Changes to a nanobody against a Clostridium helix-turn-helix domain protein

The target is a helix-turn-helix domain protein from Clostridium.

Target sequence: MNKTTTFREVFETVETGSFAAYKDLPENTLAEKIIKLRMLNGLTQRQFAARCGIGYSSLCRYEVGGVINSDNLEKIIGALNLDVHYFD

Starting nanobody, numbered sequentially along the chain: QVQLVEYGGGSVQAGGYLRLSCVASGSIIGIIRTGWYRQAPGKERELVASINVFGDTKYADSVKGRFTISRDNAKNTVYLQMNSLKPEDTAVYYCAALSLRRGPYEYWGQGTQVTVSS

The predicted pose of the binder on its target:
């Protein structure tokens, strides 16, 4: 089996609810962490933004490497019950 | 560390019902999805139902309309209500939780046997 996994292959697996398919997604950058959190929850960008109480356009910008303010990071942390240092 | 313990397994006649409980203990910070998996003899473990931190649920096609996953956050417990049980539902049922606190990690319970007699 090829060890390189594309986002499409992992995304299709998440539609079935398997946890194992998403544990190997990269999380080296803030954008990667945010994408991974959303995909592990099985949500679109619009759904994730709404659930976290942040703007859709803001989330889209964050997922491509845009700067995220501390207020929106705190909203993501609170909505997902993450460690307060998750994004440090 | 999170520990998961399953309760509520047993033997029932076809058409019966059971409710499984998955009680989480330890640090539950960072758990974003909890699910029920099952493994019948000679078969691979398969997802039955899952629930994310927002309460969104997913079900295997074979259990839709018969099984319901739910969560009681005050008790750190996830339930699987199994109605209209069939012999094909006979398996060991496992609770699993995905935590992201220190990176992604799956916690698994020891399993509970469900046996459905015809």
């Amino acid at each position: 089996m090829n060890k390189t996994t594309t986002f499409r292959e992992v995304f299709e697996t998440v539609e079935t609810g398997s946890f194992a398919a998403y544990k190997d997604l990269p999380e080296n950058t803030l954008a990667e962490k945010i994408i991974k959190l959303r995909m592990l929850n099985g949500l679109t960008q619009r759904q994730f933004a709404a659930r976290c109480g942040i703007g859709y356009s803001s989330l889209c910008r964050y997922e491509v490497g845009g700067v995220i303010n501390s207020d929106n990071l705190e909203k993501i942390i609170g909505a997902l019950n993450l460690d307060v240092h998750y994004f440090d | 560390q999170v520990q998961l313990v399953e309760y509520g397994g047993g033997s029932v006649q076809a058409g019966g019902y059971l409710r499984l409980s998955c009680v989480a203990s330890g640090s539950i910070i960072g758990i974003i999805r909890t699910g029920w998996y099952r493994q019948a003899p000679g078969k691979e473990r398969e997802l039955v139902a899952s629930i994310n931190v927002f309460g969104d649920t997913k079900y295997a096609d074979s259990v839709k309309g018969r099984f319901t996953i739910s969560r009681d956050n005050a008790k750190n417990t996830v339930y699987l209500q199994m109605n209209s049980l069939k012999p094909e539902d006979t398996a060991v049922y496992y609770c699993a939780a995905l935590s992201l606190r220190r990176g992604p990690y799956e916690y698994w319970g020891q399993g509970t046997q469900v046996t459905v007699s015809s």

All structures and binding effects described here are computed predictions rather than measurements.

The first step is Gly35Pro in the nanobody's CDR1. The starting design has no reliable placement on the target, so Gly35 has no contacts to assign. The change is predicted to weaken binding. The placement remains uncertain, leaving no contacts to explain the result, and glycine stays.

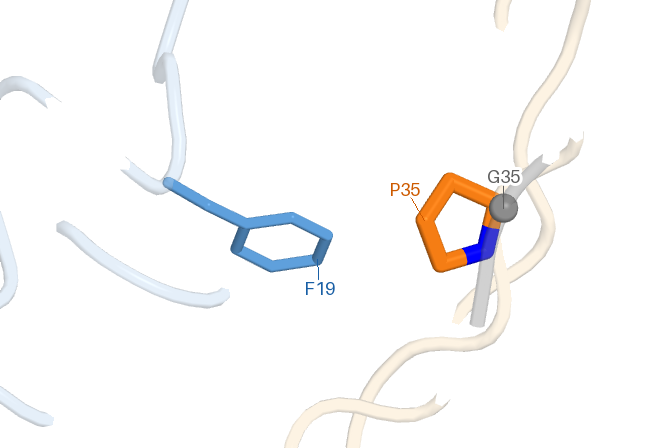
Gly35Pro near target Phe19, with the old side chain in gray, the new one in orange and target residues in blue. These views use one predicted model apiece and draw its polar contacts as dashes; the description keeps to bonds found in a majority of the models.

Arg33Ile, also in CDR1, replaces an arginine that likewise has no defined partner. It is predicted to be beneficial and gives the new working design. The nanobody now settles into a defined position, with Ile33 against target Phe19. A compact hydrocarbon probably suits that aromatic ring better than a long, charged side chain.

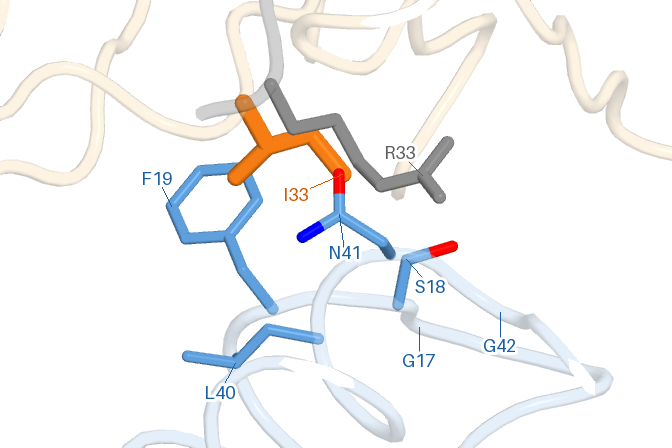
Arg33Ile with target Phe19, Leu40, Asn41 and their neighbours.

Next comes Asn52Leu/Leu98Met/Leu100Met. In CDR2, Asn52 rests on target Asn41 and hydrogen-bonds to its backbone. In CDR3, Leu98 contacts target Phe19, Lys23 and Leu40, while Leu100 contacts target Leu40 and Tyr86. The combination is predicted to destabilize the complex greatly and is dropped. No reliable placement survives. Leucine cannot make asparagine's side-chain hydrogen bond, and flexible methionines may fit less snugly, but their effects cannot be separated.

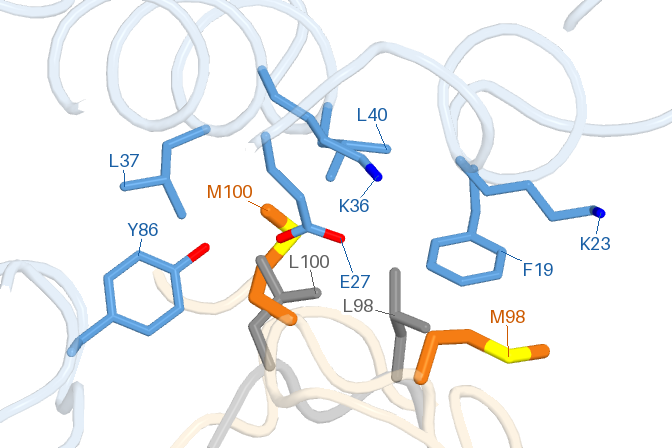
Leu98Met and Leu100Met among target residues including Phe19, Lys23, Leu40 and Tyr86.

Leu100Arg puts a charge where leucine lies against target Leu40 and Tyr86. This is predicted to be deleterious, so leucine remains. The nanobody again loses its defined position, suggesting that this nonpolar contact helps anchor it.

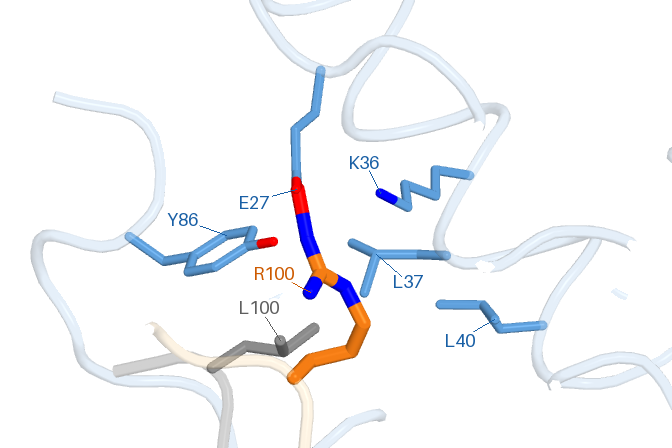
Leu100Arg with target Glu27, Lys36, Leu37, Leu40 and Tyr86.

Tyr105Thr alters a CDR3 residue with no persistent target contact. It is predicted to weaken binding and is not kept. Threonine finds no steady partner either, while nanobody Asn52 and Leu98 lose their packing against target Asn41 and Lys23, respectively. The tyrosine may support the binding loops indirectly.

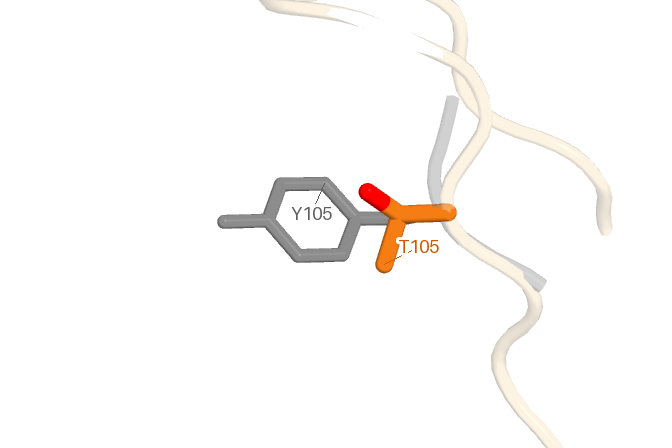
Tyr105Thr, with no target residue close enough to draw.

Leu98Ser shortens the side chain that meets target Phe19, Lys23 and Leu40. The change is predicted to destabilize the complex. Serine reaches only Phe19, and nanobody Tyr37 loses its own contact with that ring. Leucine's nonpolar bulk seems necessary to span this patch, and it is retained.

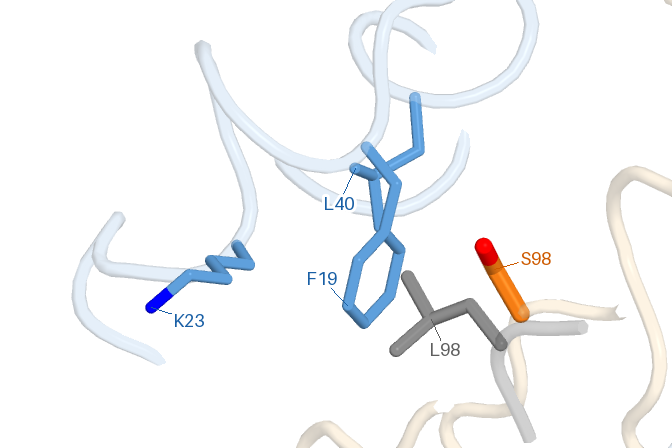
Leu98Ser with target Phe19, Lys23 and Leu40.

Val53Thr/Leu100Arg/Pro104Trp spans CDR2 and CDR3. Val53 sits against target Leu80, Leu100 meets target Leu40 and Tyr86, and Pro104 only grazes target Lys23, Glu27 and Lys36. Together the changes are predicted to be deleterious, and none is carried forward. Thr53 keeps the Leu80 contact. Arg100 still meets Tyr86 and forms a salt bridge with Glu27, but approaches target Lys33. Trp104 hydrogen-bonds to Glu27 and lies against it, Lys36 and Leu40. Charge repulsion and the lost contact between nanobody Ile29 and target Asp83 may outweigh these gains.

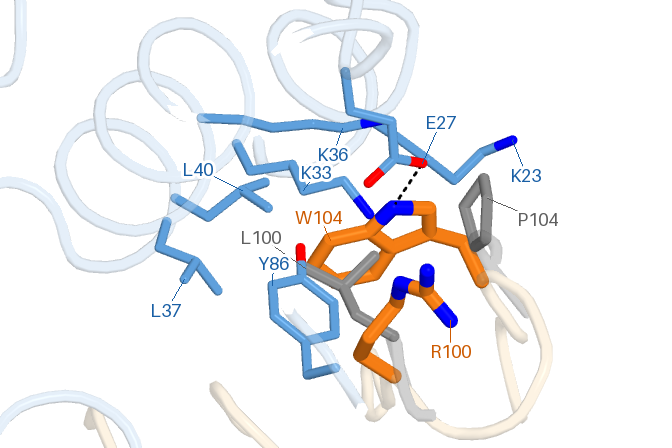
Pro104Trp and Leu100Arg among target residues including Glu27, Lys33, Lys36, Leu40 and Tyr86.

Ile28Thr/Val53Thr/Arg101Ser alters each of the CDRs. Ile28 and Arg101 just brush target Asn81 and Asp83, respectively, and Val53 rests on target Leu80. This set is predicted to strengthen binding and becomes the working design. Thr53 still meets Leu80 and hydrogen-bonds to target Asn41 through both backbone and side chain, while nanobody Ile32 gains contact with target Leu37. Thr28 and Ser101 remain peripheral. The bonds to Asn41 are a plausible cause, though no single change can be credited.

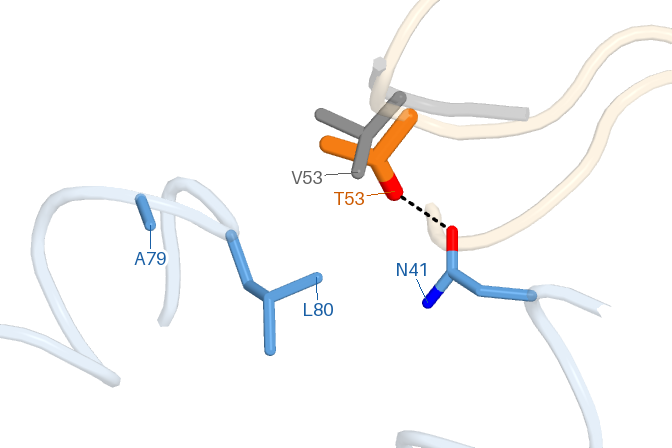
Val53Thr with target Asn41, Ala79 and Leu80.

Ser50Gln/Thr53Ser lies within CDR2, where Ser50 scarcely reaches target Gly17 and Thr53 engages target Asn41 and Leu80. The pair is predicted to stabilize the complex and joins the working design. Gln50 hydrogen-bonds to the Gly17 backbone, and Ser53 preserves threonine's interactions. Nanobody Ile32 now also reaches Leu80, and nanobody Leu100 reaches target Lys36. Glutamine's length may bridge a gap, and the smaller serine may allow closer seating.

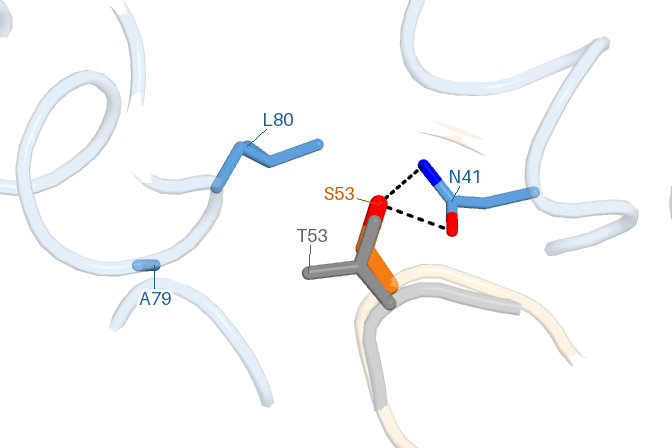
Thr53Ser with target Asn41, Ala79 and Leu80.

Ser53Thr/Pro104Trp replaces the serine that bonds to target Asn41 and touches Leu80, along with the proline skimming target Lys23, Glu27 and Lys36. Binding is predicted to weaken, so the working design stands. Trp104 spreads over target Phe19, Ala20, Tyr22, Lys23, Lys36 and Leu40, and nanobody Thr28 and Asn52 gain hydrogen bonds. However, Thr53 makes no bonds to Asn41, and in CDR1 Ile29 leaves target Leu82 while Ile32 leaves target Leu37 and Leu80. The large ring may gain its contacts at the other loops' expense.

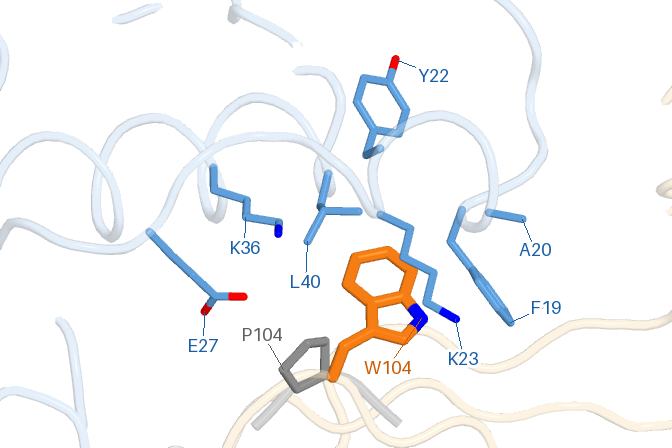
Pro104Trp among target residues including Phe19, Tyr22, Lys23, Lys36 and Leu40.

Ile32Tyr changes the CDR1 residue nestled against target Leu37, Leu40 and Leu80. It is predicted to be deleterious and is discarded. Tyrosine holds no steady contact, and the nanobody shifts. Its Ile33 picks up target Asn41, but its Ile29 loses target Leu82 and Asp83, and its Gly30 loses a backbone hydrogen bond to target Asn81. The leucine cluster probably cannot accommodate a larger ring with a polar tip.

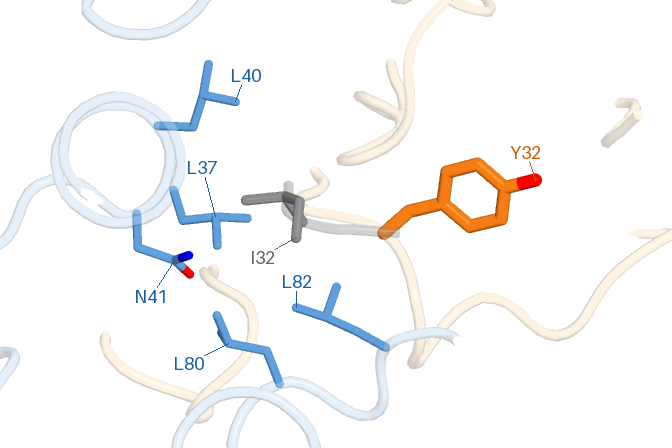
Ile32Tyr with target Leu37, Leu40, Asn41, Leu80 and Leu82.

Lys58Asn replaces a CDR2 lysine in glancing contact with target Thr16. The change is predicted to be neutral, and lysine stays. Asparagine touches Thr16 just as lightly, so this position appears to contribute little.

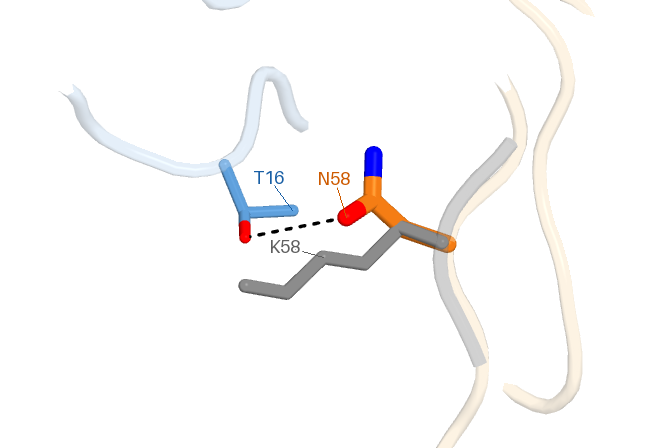
Lys58Asn beside target Thr16.

Lys58Asn/Pro104Trp alters two lightly engaged residues, the lysine near target Thr16 and the proline near target Lys23, Glu27 and Lys36. The pair is predicted to destabilize the complex and is set aside. Asn58 grazes target Gly17. Trp104 lies on target Lys23 and Leu40, but nanobody Leu98 loses those same partners and nanobody Glu106 loses target Phe19. Since Lys58Asn alone appears neutral, tryptophan competing for an occupied surface is the likelier cause.

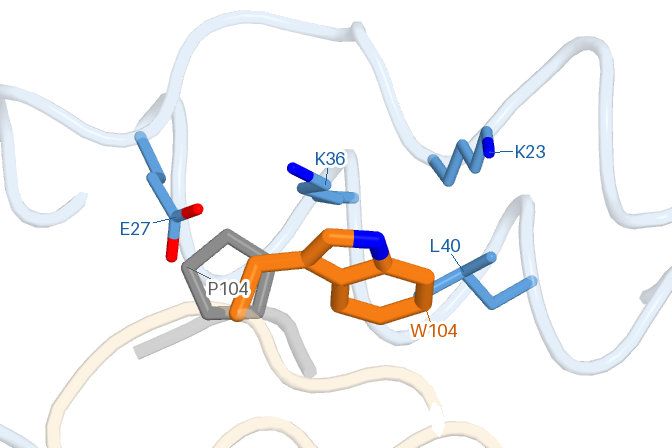
Pro104Trp with target Lys23, Glu27, Lys36 and Leu40.

In Ser53Thr/Lys58Asn/Leu100Arg, the outgoing serine engages target Asn41 and Leu80, the lysine brushes target Thr16, and the leucine contacts target Lys36, Leu37, Leu40 and Tyr86. This step is predicted to weaken binding sharply and is not adopted. Thr53 lacks the Asn41 bonds, and Asn58 remains marginal. Arg100 pairs with target Glu27 but gives up Leu40 and sits near the positive Lys36. Nanobody Ile29, Ile32 and Phe54 also lose some packing, so the penalty may have several sources.

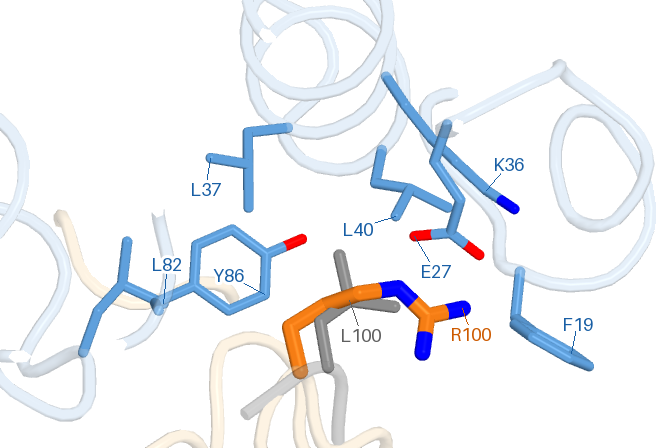
Leu100Arg among target residues including Glu27, Lys36, Leu37, Leu40 and Tyr86.

Leu100Arg/Pro104Trp replaces the leucine on target Lys36, Leu37, Leu40 and Tyr86, and the proline bordering target Lys23, Glu27 and Lys36. The combination is predicted to be about neutral, leaving the working design unchanged. Arg100 keeps Tyr86 and forms a salt bridge with Glu27, though close to target Lys33. Trp104 hydrogen-bonds to Glu27 and covers target Tyr22, Lys36 and Leu40. Nanobody Leu98 and Glu106 also gain Tyr22, while its Ile29 and Ile32 shed contacts. Gains in CDR3 seem to balance losses in CDR1.

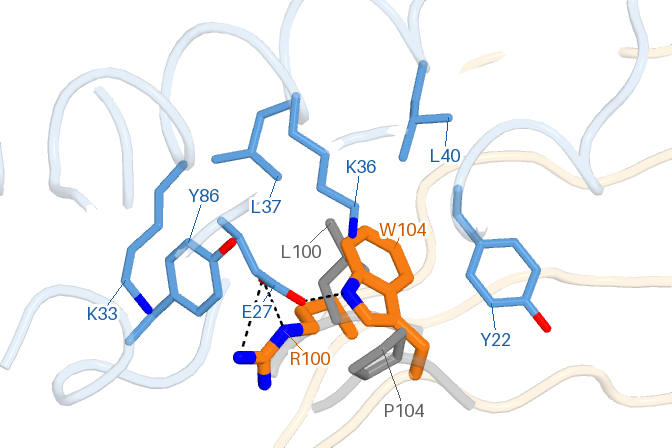
Leu100Arg and Pro104Trp among target residues including Tyr22, Glu27, Lys33, Leu40 and Tyr86.

Leu100Arg is now made alone in this working design, removing the leucine from target Lys36, Leu37, Leu40 and Tyr86. It is predicted to be strongly deleterious and is rejected. Arginine bridges to target Glu27 and touches Leu40, but lies near the like charge of Lys36. The nanobody shifts, picking up target Phe7, Val10 and Val14 while its Ile32 and Leu98 lose contacts. The salt bridge apparently cannot repay the lost packing and the repulsion. By comparison, Trp104 offsets this cost in the preceding step, perhaps by covering surface that the leucine vacates.

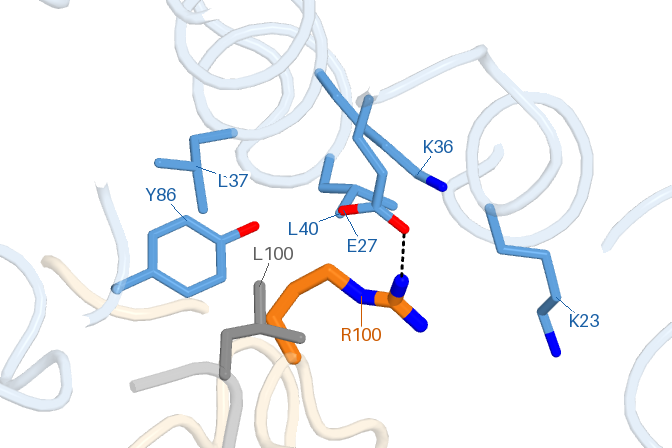
Leu100Arg with target Lys23, Glu27, Lys36, Leu37, Leu40 and Tyr86.

The best design overall carries Ile28Thr/Arg33Ile/Ser50Gln/Val53Ser/Arg101Ser. These changes are predicted to strengthen binding greatly over the start, with moderate confidence in the modelled interface.

Final nanobody: QVQLVEYGGGSVQAGGYLRLSCVASGSTIGIIITGWYRQAPGKERELVAQINSFGDTKYADSVKGRFTISRDNAKNTVYLQMNSLKPEDTAVYYCAALSLSRGPYEYWGQGTQVTVSS

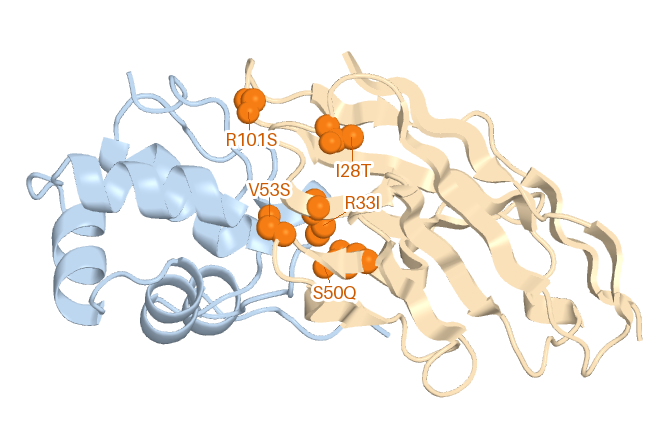
The whole final complex, with the target in pale blue, the nanobody in pale orange and the side chains that differ from the start as orange spheres.

Against this target, the predictions favor a core of medium-sized aliphatic side chains: Ile33 on target Phe19, Ile32 on target Leu37, Leu40 and Leu80, Leu98 across target Phe19, Lys23 and Leu40, and Leu100 against target Lys36, Leu37, Leu40 and Tyr86. In CDR2 they favor uncharged hydrogen-bonding residues, with Gln50 reaching the target Gly17 backbone and Asn52 and Ser53 holding target Asn41, although these positions change only in combinations. The model also includes untested contacts: nanobody Ile29 and Gly30 on the target loop from Asn81 to Asp83, Phe54 on the patch around target Phe48, and salt bridges from Asp56 and Glu106 to target Arg51 and Lys23, respectively.

The predictions disfavor arginine at nanobody positions 33 and 100, tyrosine at 32, proline at 35, serine at 98 and threonine at 105. Tryptophan at 104 at best breaks even, when paired with Arg100. Overall they favor keeping all three loops seated over adding contacts in one at the cost of another.